# Shaping a nanobody against methionine–tRNA ligase

A lysine on a strand of methionine–tRNA ligase, the enzyme that attaches methionine to its tRNA, marks the site considered here. In the starting model, nanobody aspartates gather around it, while the binder's CDR3 loop lies across a neighboring hydrophobic patch. All structures and outcomes here are computed, and experiments might tell a different story.

Target sequence: MNNLQKNLTVSDFFKANINCGTIKKIEDFPEARNPSYKIWVDFGKELGIKQTAAQLTRVYSKNDLLGKQILAVTNFSSKRIAGFKSEFLTLGLDSDEGVVILQPERKVENGTRVY

Starting nanobody: QVQLQESGGGLVQAGGSLRLSCAASGSDLDLSKMGWYRQAPGKEREFVATIMIGGSTNYADSVKGRFTISRDNAKNTVYLQMNSLKPEDTAVYYCAVRDLWTLADFKNGGYWGQGTQVTVSS

Backbone model:
């Protein structure tokens, strides 16, 4: 049984900017240790297009992902992964088949903030 | 690159205790999940326990109540406290970790240690 975090506040929750964006461009990432994609995501006018790397190759082809909306944390400092600048953290879940992404149940405007 | 160093294995009598440690080293690590697997002679590698960066834990049924996983985020180190050891706990214990930013599949895309032998005599 897991130990549950019990002291989360509303303020803590909102420290993370979690936003919806649409995948506009995808490339293979052969420099990564494990099979990965480089993705560019449109987070709307204010946040713009941001890039990241993620191991989504086990569940998804590039055609599966192109045009999909995702949810991501957008307010981390960027991190370099195998020389590639990652500007957001894609939200995902483990599954028996690999990592699956989180999406809004229906299409929303890019940049919409999760609450 | 992530390097993993397990320690703390050894020979112990049934009913005894051991504490395994695994330190992860490398630049710019954000280890979202750390865990332990084990492999007995002639058997497939099996899940023992995992711990998320936020503290959530998961255990194999065969070890619940006897083993406790914990982590020290400042040291990038995961521990496995093994109490009430039984001969069937005899195995090589492997540390595994996942970096948050790669969104890696833990079993297939994570980093693995070399293993440490635990032998429980009857």
């Amino acid at each position: 049984m897991n130990n549950l975090q019990k002291n989360l506040t509303v303020s803590d929750f909102f420290k993370a900017n979690i936003n919806c964006g649409t995948i506009k461009k995808i490339e293979d990432f052969p420099e990564a240790r494990n099979p990965s994609y480089k993705i560019w995501v449109d987070f709307g006018k204010e946040l713009g297009i941001k890039q990241t790397a993620a191991q989504l190759t086990r569940v998804y082809s590039k055609n599966d992902l192109l045009g999909k909306q995702i949810l991501a944390v957008t307010n981390f400092s960027s991190k370099r992964i195998a020389g590639f600048k990652s500007e957001f953290l894609t939200l995902g879940l483990d599954s028996d088949e690999g990592v699956v992404i989180l999406q809004p149940e229906r299409k929303v405007e890019n940049g919409t903030r999760v609450y | 690159q992530v390097q993993l160093q397990e320690s703390g294995g050894g020979l112990v009598q049934a009913g005894g205790s051991l504490r395994l440690s695994c330190a992860a080293s490398g630049s710019d690590l954000d280890l979202s999940k750390m865990g332990w697997y084990r492999q007995a002679p002639g058997k497939e590698r099996e899940f023992v326990a995992t711990i998320m960066i936020g503290g959530s834990t998961n255990y194999a049924d065969s070890v619940k109540g006897r083993f406790t996983i914990s982590r020290d985020n400042a040291k990038n180190t995961v521990y496995l406290q093994m109490n009430s050891l039984k001969p069937e706990d005899t195995a090589v214990y492997y540390c595994a970790v996942r970096d948050l930013w790669t969104l890696a599949d833990f079993k297939n895309g994570g980093y693995w240690g070399q293993g440490t032998q635990v032998t429980v005599s009857s």

Residues are numbered sequentially along each chain, not by an antibody scheme. Mutations are always in the binder, and the enzyme's residues are labeled "target". Each step is made on, and compared with, the best design so far, called the incumbent.

1. N58S shortens a CDR2 asparagine that has no steady contact with the target. Predicted binding is unchanged, and the starting design remains the incumbent. The serine finds no partner either, so this position probably contributes little. Elsewhere, binder W101 loses its packing against target I81 at no evident cost.

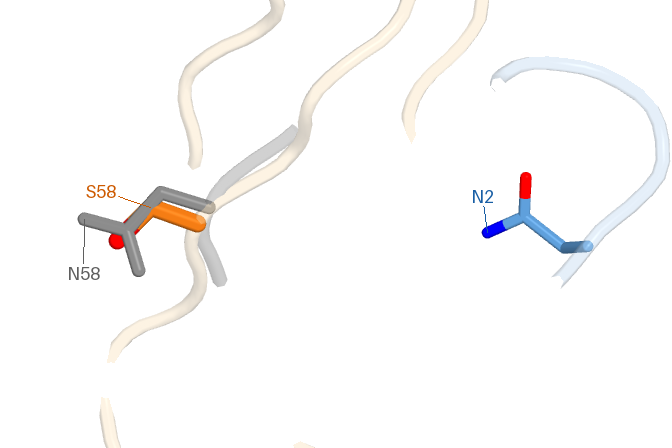
N58S near target N2, with the old side chain in gray, the new one in orange and target residues in blue. In every panel, a dashed line is a polar contact in that particular model; some don't hold up in repeat predictions, and the text doesn't count them.

2. D105E lengthens a CDR3 side chain that forms a salt bridge with target R58. The variant ranks about level with the incumbent and is not kept. Glutamate preserves the bridge and adds packing against target G98, while W101 again leaves target I81. The flexible arginine can apparently pair with a carboxylate at either reach.

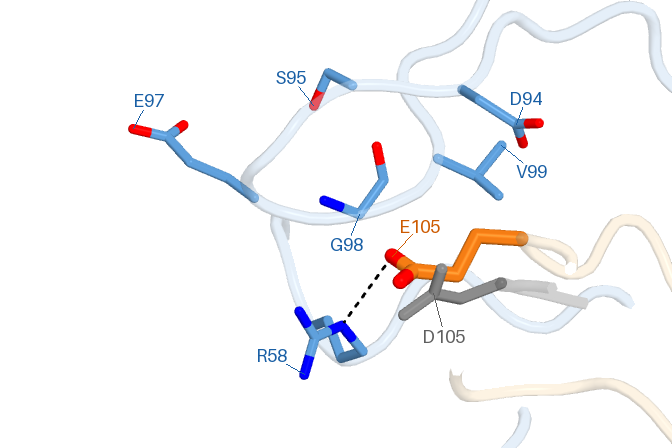
D105E with target R58, D94, S95, E97, G98 and V99.

3. D30A and S56R come together. D30, in CDR1, forms a salt bridge with target K79, the lysine that marks the site, whereas S56, in CDR2, has no steady contact. The pair brings a large predicted loss and is discarded. No reliable binding arrangement emerges. Removing the charge that faces K79 is a plausible cause, but this step cannot separate it from the added arginine.

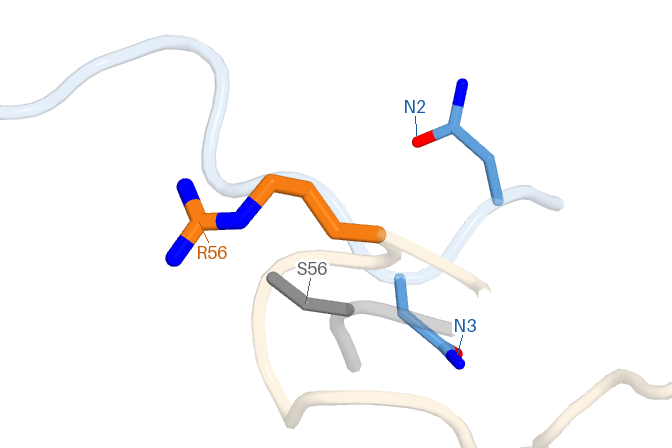
S56R with target N2 and N3.

4. G110A adds a methyl group at a CDR3 position with no steady target contact. Predicted binding is improved, and this variant becomes the incumbent. The alanine makes no lasting contact either, and the model loses both the packing of W101 on target I81 and the backbone hydrogen bond from G109 to target N34. The contacts therefore do not explain the gain. Alanine allows fewer backbone conformations than glycine, so it may steady the loop.

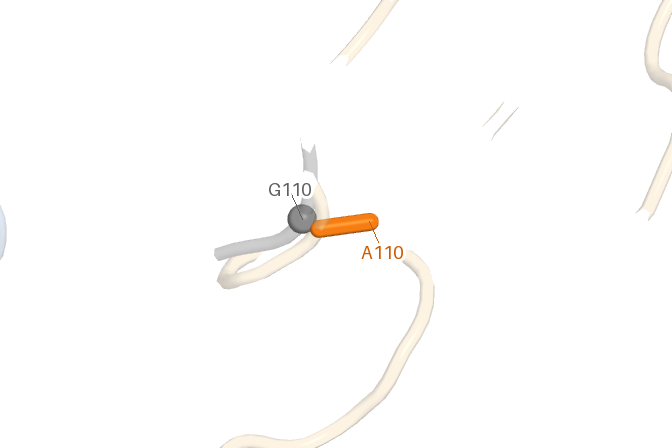
G110A, with no target residue close enough to be drawn.

5. R98Y puts an aromatic ring in place of the CDR3 arginine that forms a salt bridge with target D94. The result is a much poorer predicted binder, so the incumbent stays. Tyrosine makes no steady contact. T102 gains a backbone hydrogen bond to target Q55, but L103 loses its packing on target L56 and D105 its packing on target G98. The likely problem is that a neutral ring cannot replace a positive charge opposite the aspartate.

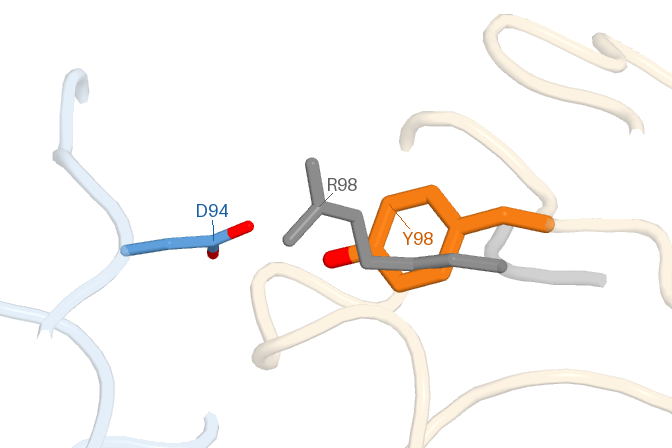
R98Y with target D94.

6. D30S exchanges the aspartate paired with target K79 for a small, neutral, polar residue. This variant ranks far worse and is dropped. The model no longer places the binder with confidence. Since D30 is the only residue changed, its carboxylate appears important, and a hydroxyl seems no substitute. Losing that charge could also have been enough to account for step 3.

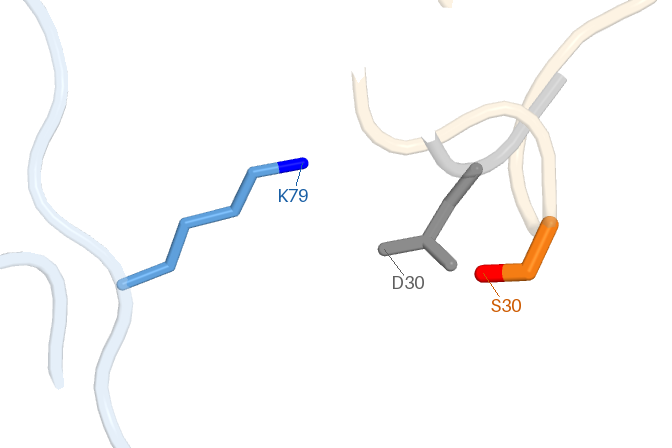
D30S with target K79, the variant laid onto the earlier design's pose.

7. N108G removes a CDR3 side chain that packs against target R58. Predicted binding is reduced, and the mutation is not retained. Glycine only grazes target N34, Q55 and R58. G109 recovers its hydrogen bond to target N34, but L103 loses contact with target A54. Reduced packing, a looser backbone or both may be responsible.

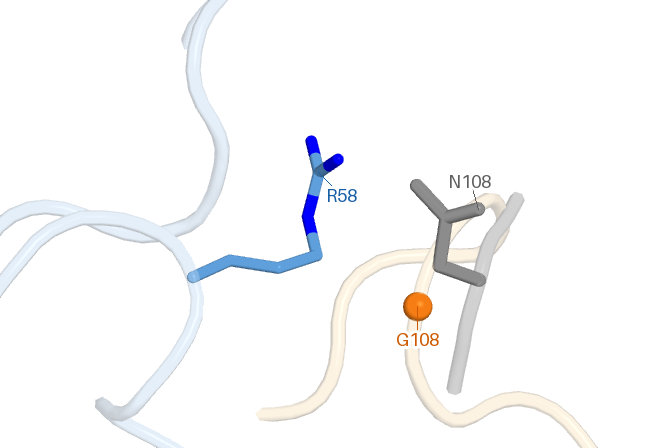
N108G with target R58.

8. W101K and N108W alter two CDR3 positions. W101 lies against target F76, K79, S86, F88 and L89, and N108 rests on target R58. Together they are predicted to destabilize the complex severely, and neither is kept. No dependable pose is found. Lysine would replace a broad ring with a positive charge beside target K79, while tryptophan might crowd position 108, but their separate effects are unknown.

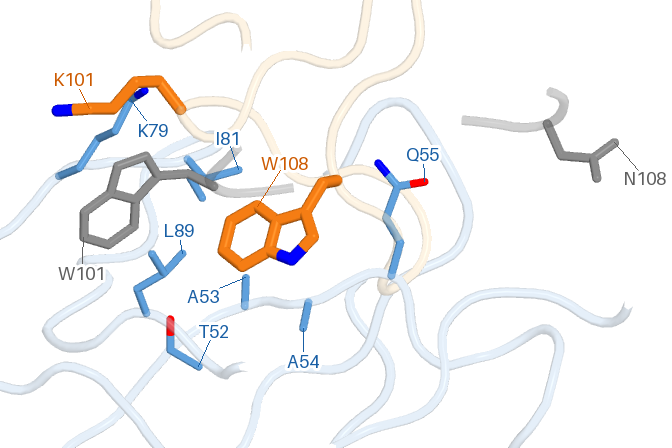
W101K and N108W with target T52, A53, A54, Q55, K79, I81 and L89, the variant laid onto the earlier design's pose.

9. W101N and L103Y change the same tryptophan along with a leucine that packs on target A54, L56, T90 and V99. The predicted loss is large, and the incumbent stands. The binder's placement again becomes uncertain. Asparagine offers little nonpolar surface, and tyrosine may be too big for the leucine's space. Steps 8 and 9 are both consistent with a need for W101, though neither isolates it.

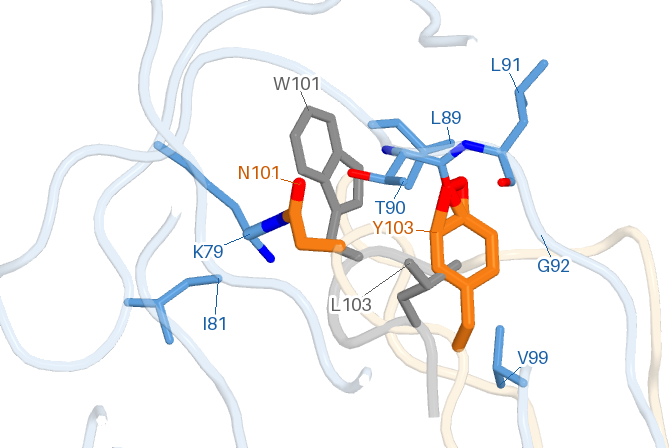
W101N and L103Y with target K79, I81, L89, T90, L91, G92 and V99.

10. Y111S removes a CDR3 ring that packs against target R33. Predicted binding is essentially unchanged, and the tyrosine stays. Serine makes no steady contact, so although aromatic rings often pair well with arginine, this particular pairing seems to add little.

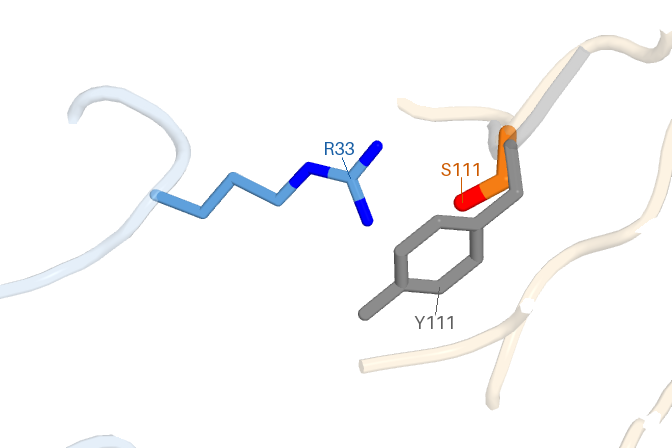
Y111S with target R33.

11. A104Y enlarges a CDR3 alanine that rests against target Q55. The variant is a poorer predicted binder and is set aside. Tyrosine still touches Q55, but T102 loses both its packing and its backbone-to-backbone hydrogen bond with that residue, and L103 leaves target A54. The ring probably pushes its neighbors out of position.

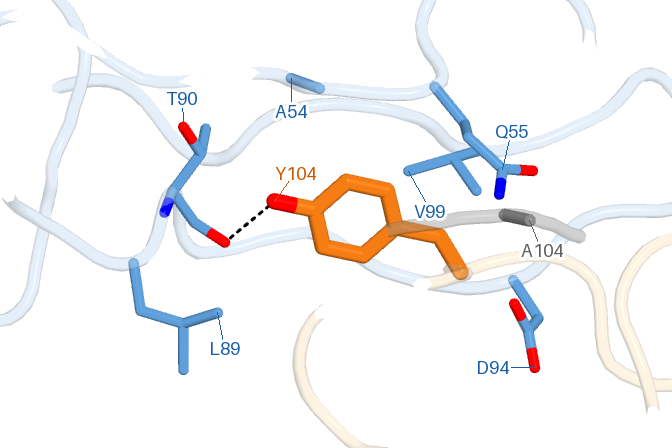
A104Y with target A54, Q55, L89, T90, D94 and V99.

12. K107P introduces proline in place of a CDR3 lysine with no steady target contact. It ranks about the same as the incumbent and is not adopted. Proline has no lasting contact either. Backbone hydrogen bonds appear between D105 and target Q55 and between G109 and target N34, while W101 loses packing on target L89, and T102 and A104 lose theirs on target Q55. These changes may roughly cancel.

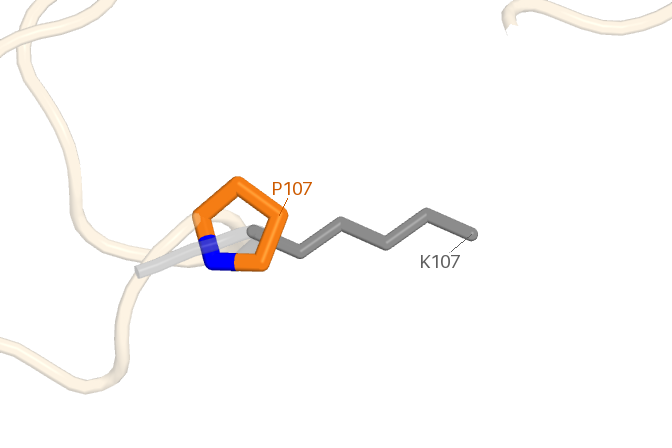
K107P, with no target residue close enough to be drawn.

13. G54E and Y111E add two negative charges. G54, in CDR2, only brushes target Q5, and Y111 packs on target R33. There is no clear predicted gain or loss, so the incumbent is retained. E54 still just skims Q5. E111 keeps the packing on R33 and adds a salt bridge, and binder Q1 also settles against that arginine. A new ion pair need not help, perhaps because water already solvates these charges well.

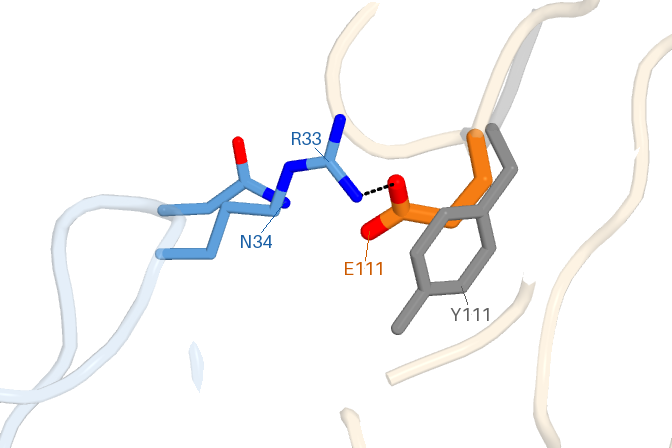
Y111E with target R33 and N34.

14. S32D, in CDR1, is combined with K107P. Neither original residue contacts the target steadily. The pair is predicted to stabilize the complex, and both mutations join G110A in the new incumbent. Neither new residue makes a steady contact. D105 takes over from N108 in packing on target R58, and G109 regains its hydrogen bond to target N34. Because K107P alone was neutral, the gain points to S32D or to the combination. Added negative charge may suit a site rich in basic residues, but direct contacts offer no clear explanation.

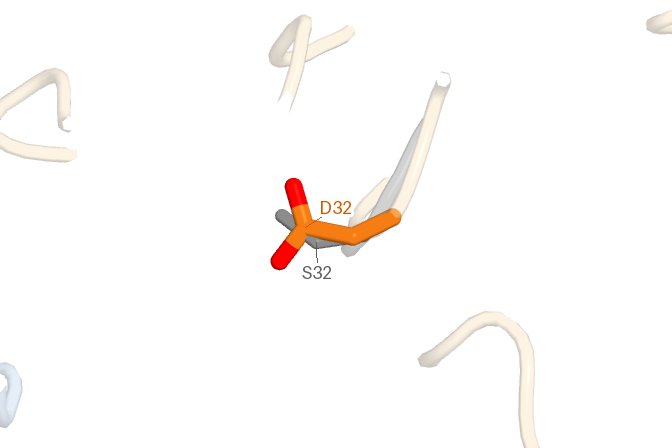
S32D, with no target residue close enough to be drawn.

15. G109F places a large ring on the CDR3 glycine whose backbone hydrogen-bonds to target N34. Predicted binding is greatly reduced, and the glycine is kept. Phenylalanine makes no steady contact. W101 regains target I81, but T102 loses its backbone bond to target Q55, and L103 leaves target A54 and L56. Such widespread changes suggest that the loop's shape depends on glycine's small size or backbone freedom here.

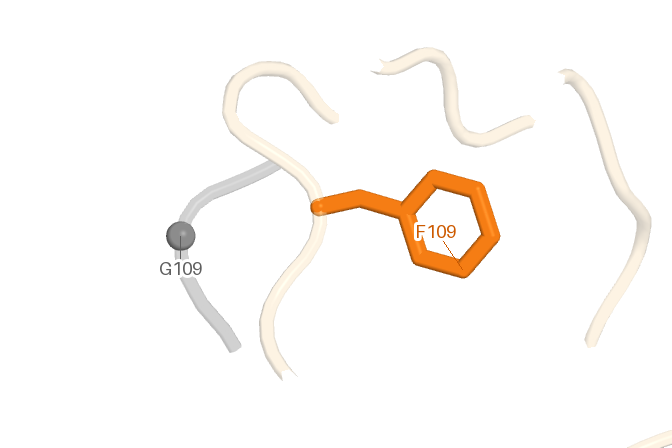
G109F with the old binder laid onto the new pose and no target residue close enough to be drawn.

16. L103R substitutes a long, charged side chain for the leucine packed against target A54, L56, T90 and V99. This variant ranks worse and is not carried forward. Arginine makes only glancing contact with target Q55, L89, T90, L91, G92 and V99. W101 picks up target I81 and G109 bonds to target R33, but T102 loses its backbone bond to target Q55 and D105 leaves target G98. This largely nonpolar spot appears to prefer a compact hydrophobic group.

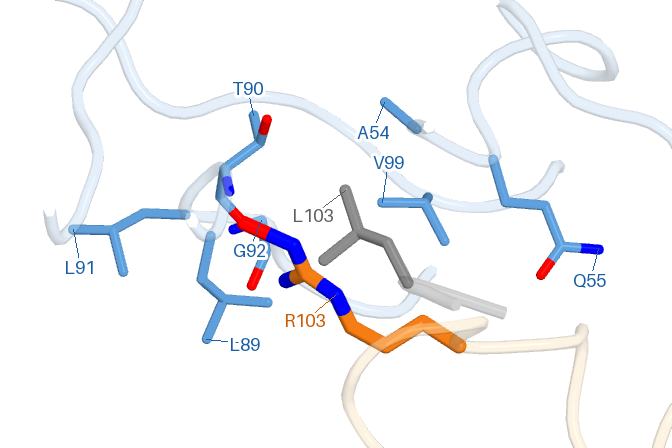
L103R with target A54, Q55, L89, T90, L91, G92 and V99.

17. L100F enlarges a CDR3 leucine that packs on target L89. A large predicted loss follows, and the incumbent holds. Phenylalanine keeps L89 and also reaches target F76, so the contacts do not account for the result. The rigid ring may fit with strain where the branched leucine sits comfortably.

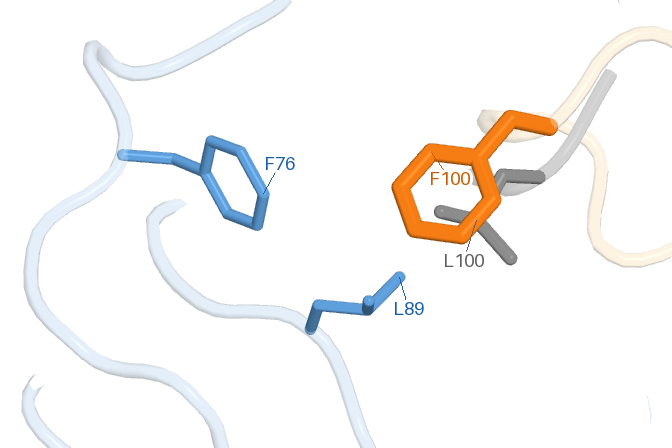
L100F with target F76 and L89.

18. G54D adds a carboxylate in CDR2, where the incumbent's glycine now makes backbone hydrogen bonds to target N2 and Q5. The variant is a better predicted binder and becomes the incumbent. Yet aspartate only brushes Q5, and L103 loses target L56, while binder Q1 gains a hydrogen bond to target R33. The local contacts do not explain the improvement. Nor is charge alone a safe explanation, since glutamate here, alongside Y111E, brought no gain in step 13.

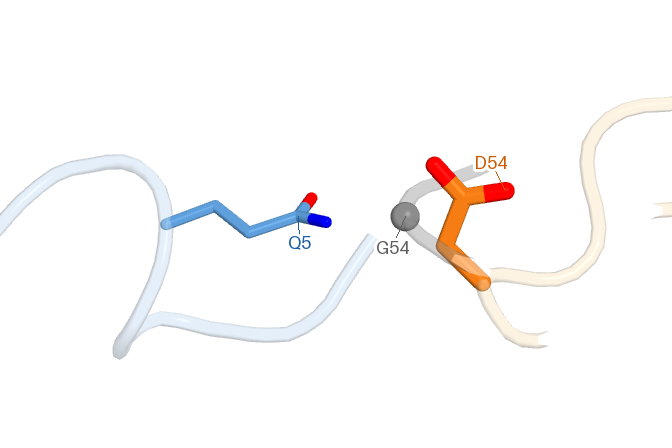
G54D with target Q5.

19. Y111V replaces the ring lying against target R33 with a small branched side chain. Predicted binding holds steady, and the incumbent is unchanged. Valine still packs on R33. Together with the serine and glutamate variants, this suggests a tolerant position.

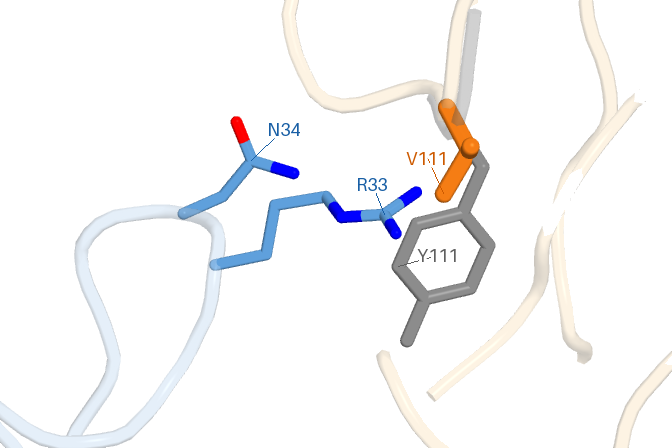
Y111V with target R33 and N34.

The best design is the one from step 18, carrying S32D, G54D, K107P and G110A. It ranks far better than the start, and its interface is predicted with confidence.

Final nanobody: QVQLQESGGGLVQAGGSLRLSCAASGSDLDLDKMGWYRQAPGKEREFVATIMIDGSTNYADSVKGRFTISRDNAKNTVYLQMNSLKPEDTAVYYCAVRDLWTLADFPNGAYWGQGTQVTVSS

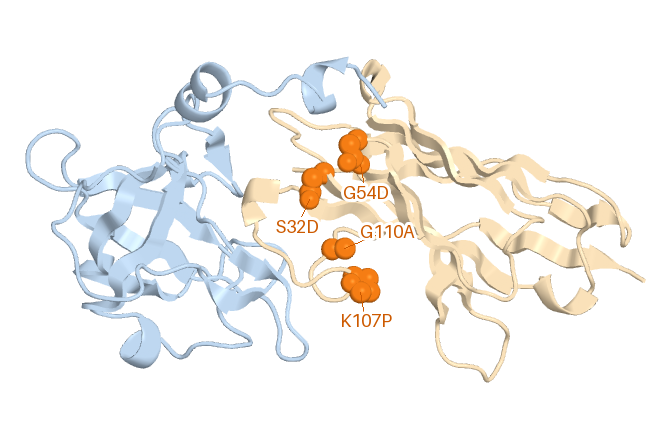
The final complex, with the target in pale blue, the binder in pale orange and side chains that differ from the start as orange spheres.

The predictions favor a hydrophobic CDR3 center flanked by matched charges. Binder L100 packs on target L89, W101 spreads over target F76, K79, S86, F88 and L89, and L103 rests against target A54, T90 and V99. Leucine is preferred over phenylalanine at 100 and over arginine at 103. Tryptophan is the prudent choice at 101, although it was only replaced in double mutants.

Among the charges, the predictions favor aspartate at binder position 30 for target K79, which also meets the untested D28 and D99. They favor arginine at 98 for target D94 and accept either aspartate or glutamate at 105 for target R58. A small residue at 104 and glycine at 109 appear to preserve the backbone bond between binder T102 and target Q55.

The changes to avoid are neutralizing D30 or R98, placing aromatic rings at 100, 104 or 109, putting arginine at 103 and trimming N108 to glycine. Binder positions 58 and 111 tolerate the substitutions tried. The predicted gains come from residues with little or no direct contact, so this target seems best approached by preserving the central contacts and varying the loop positions around them.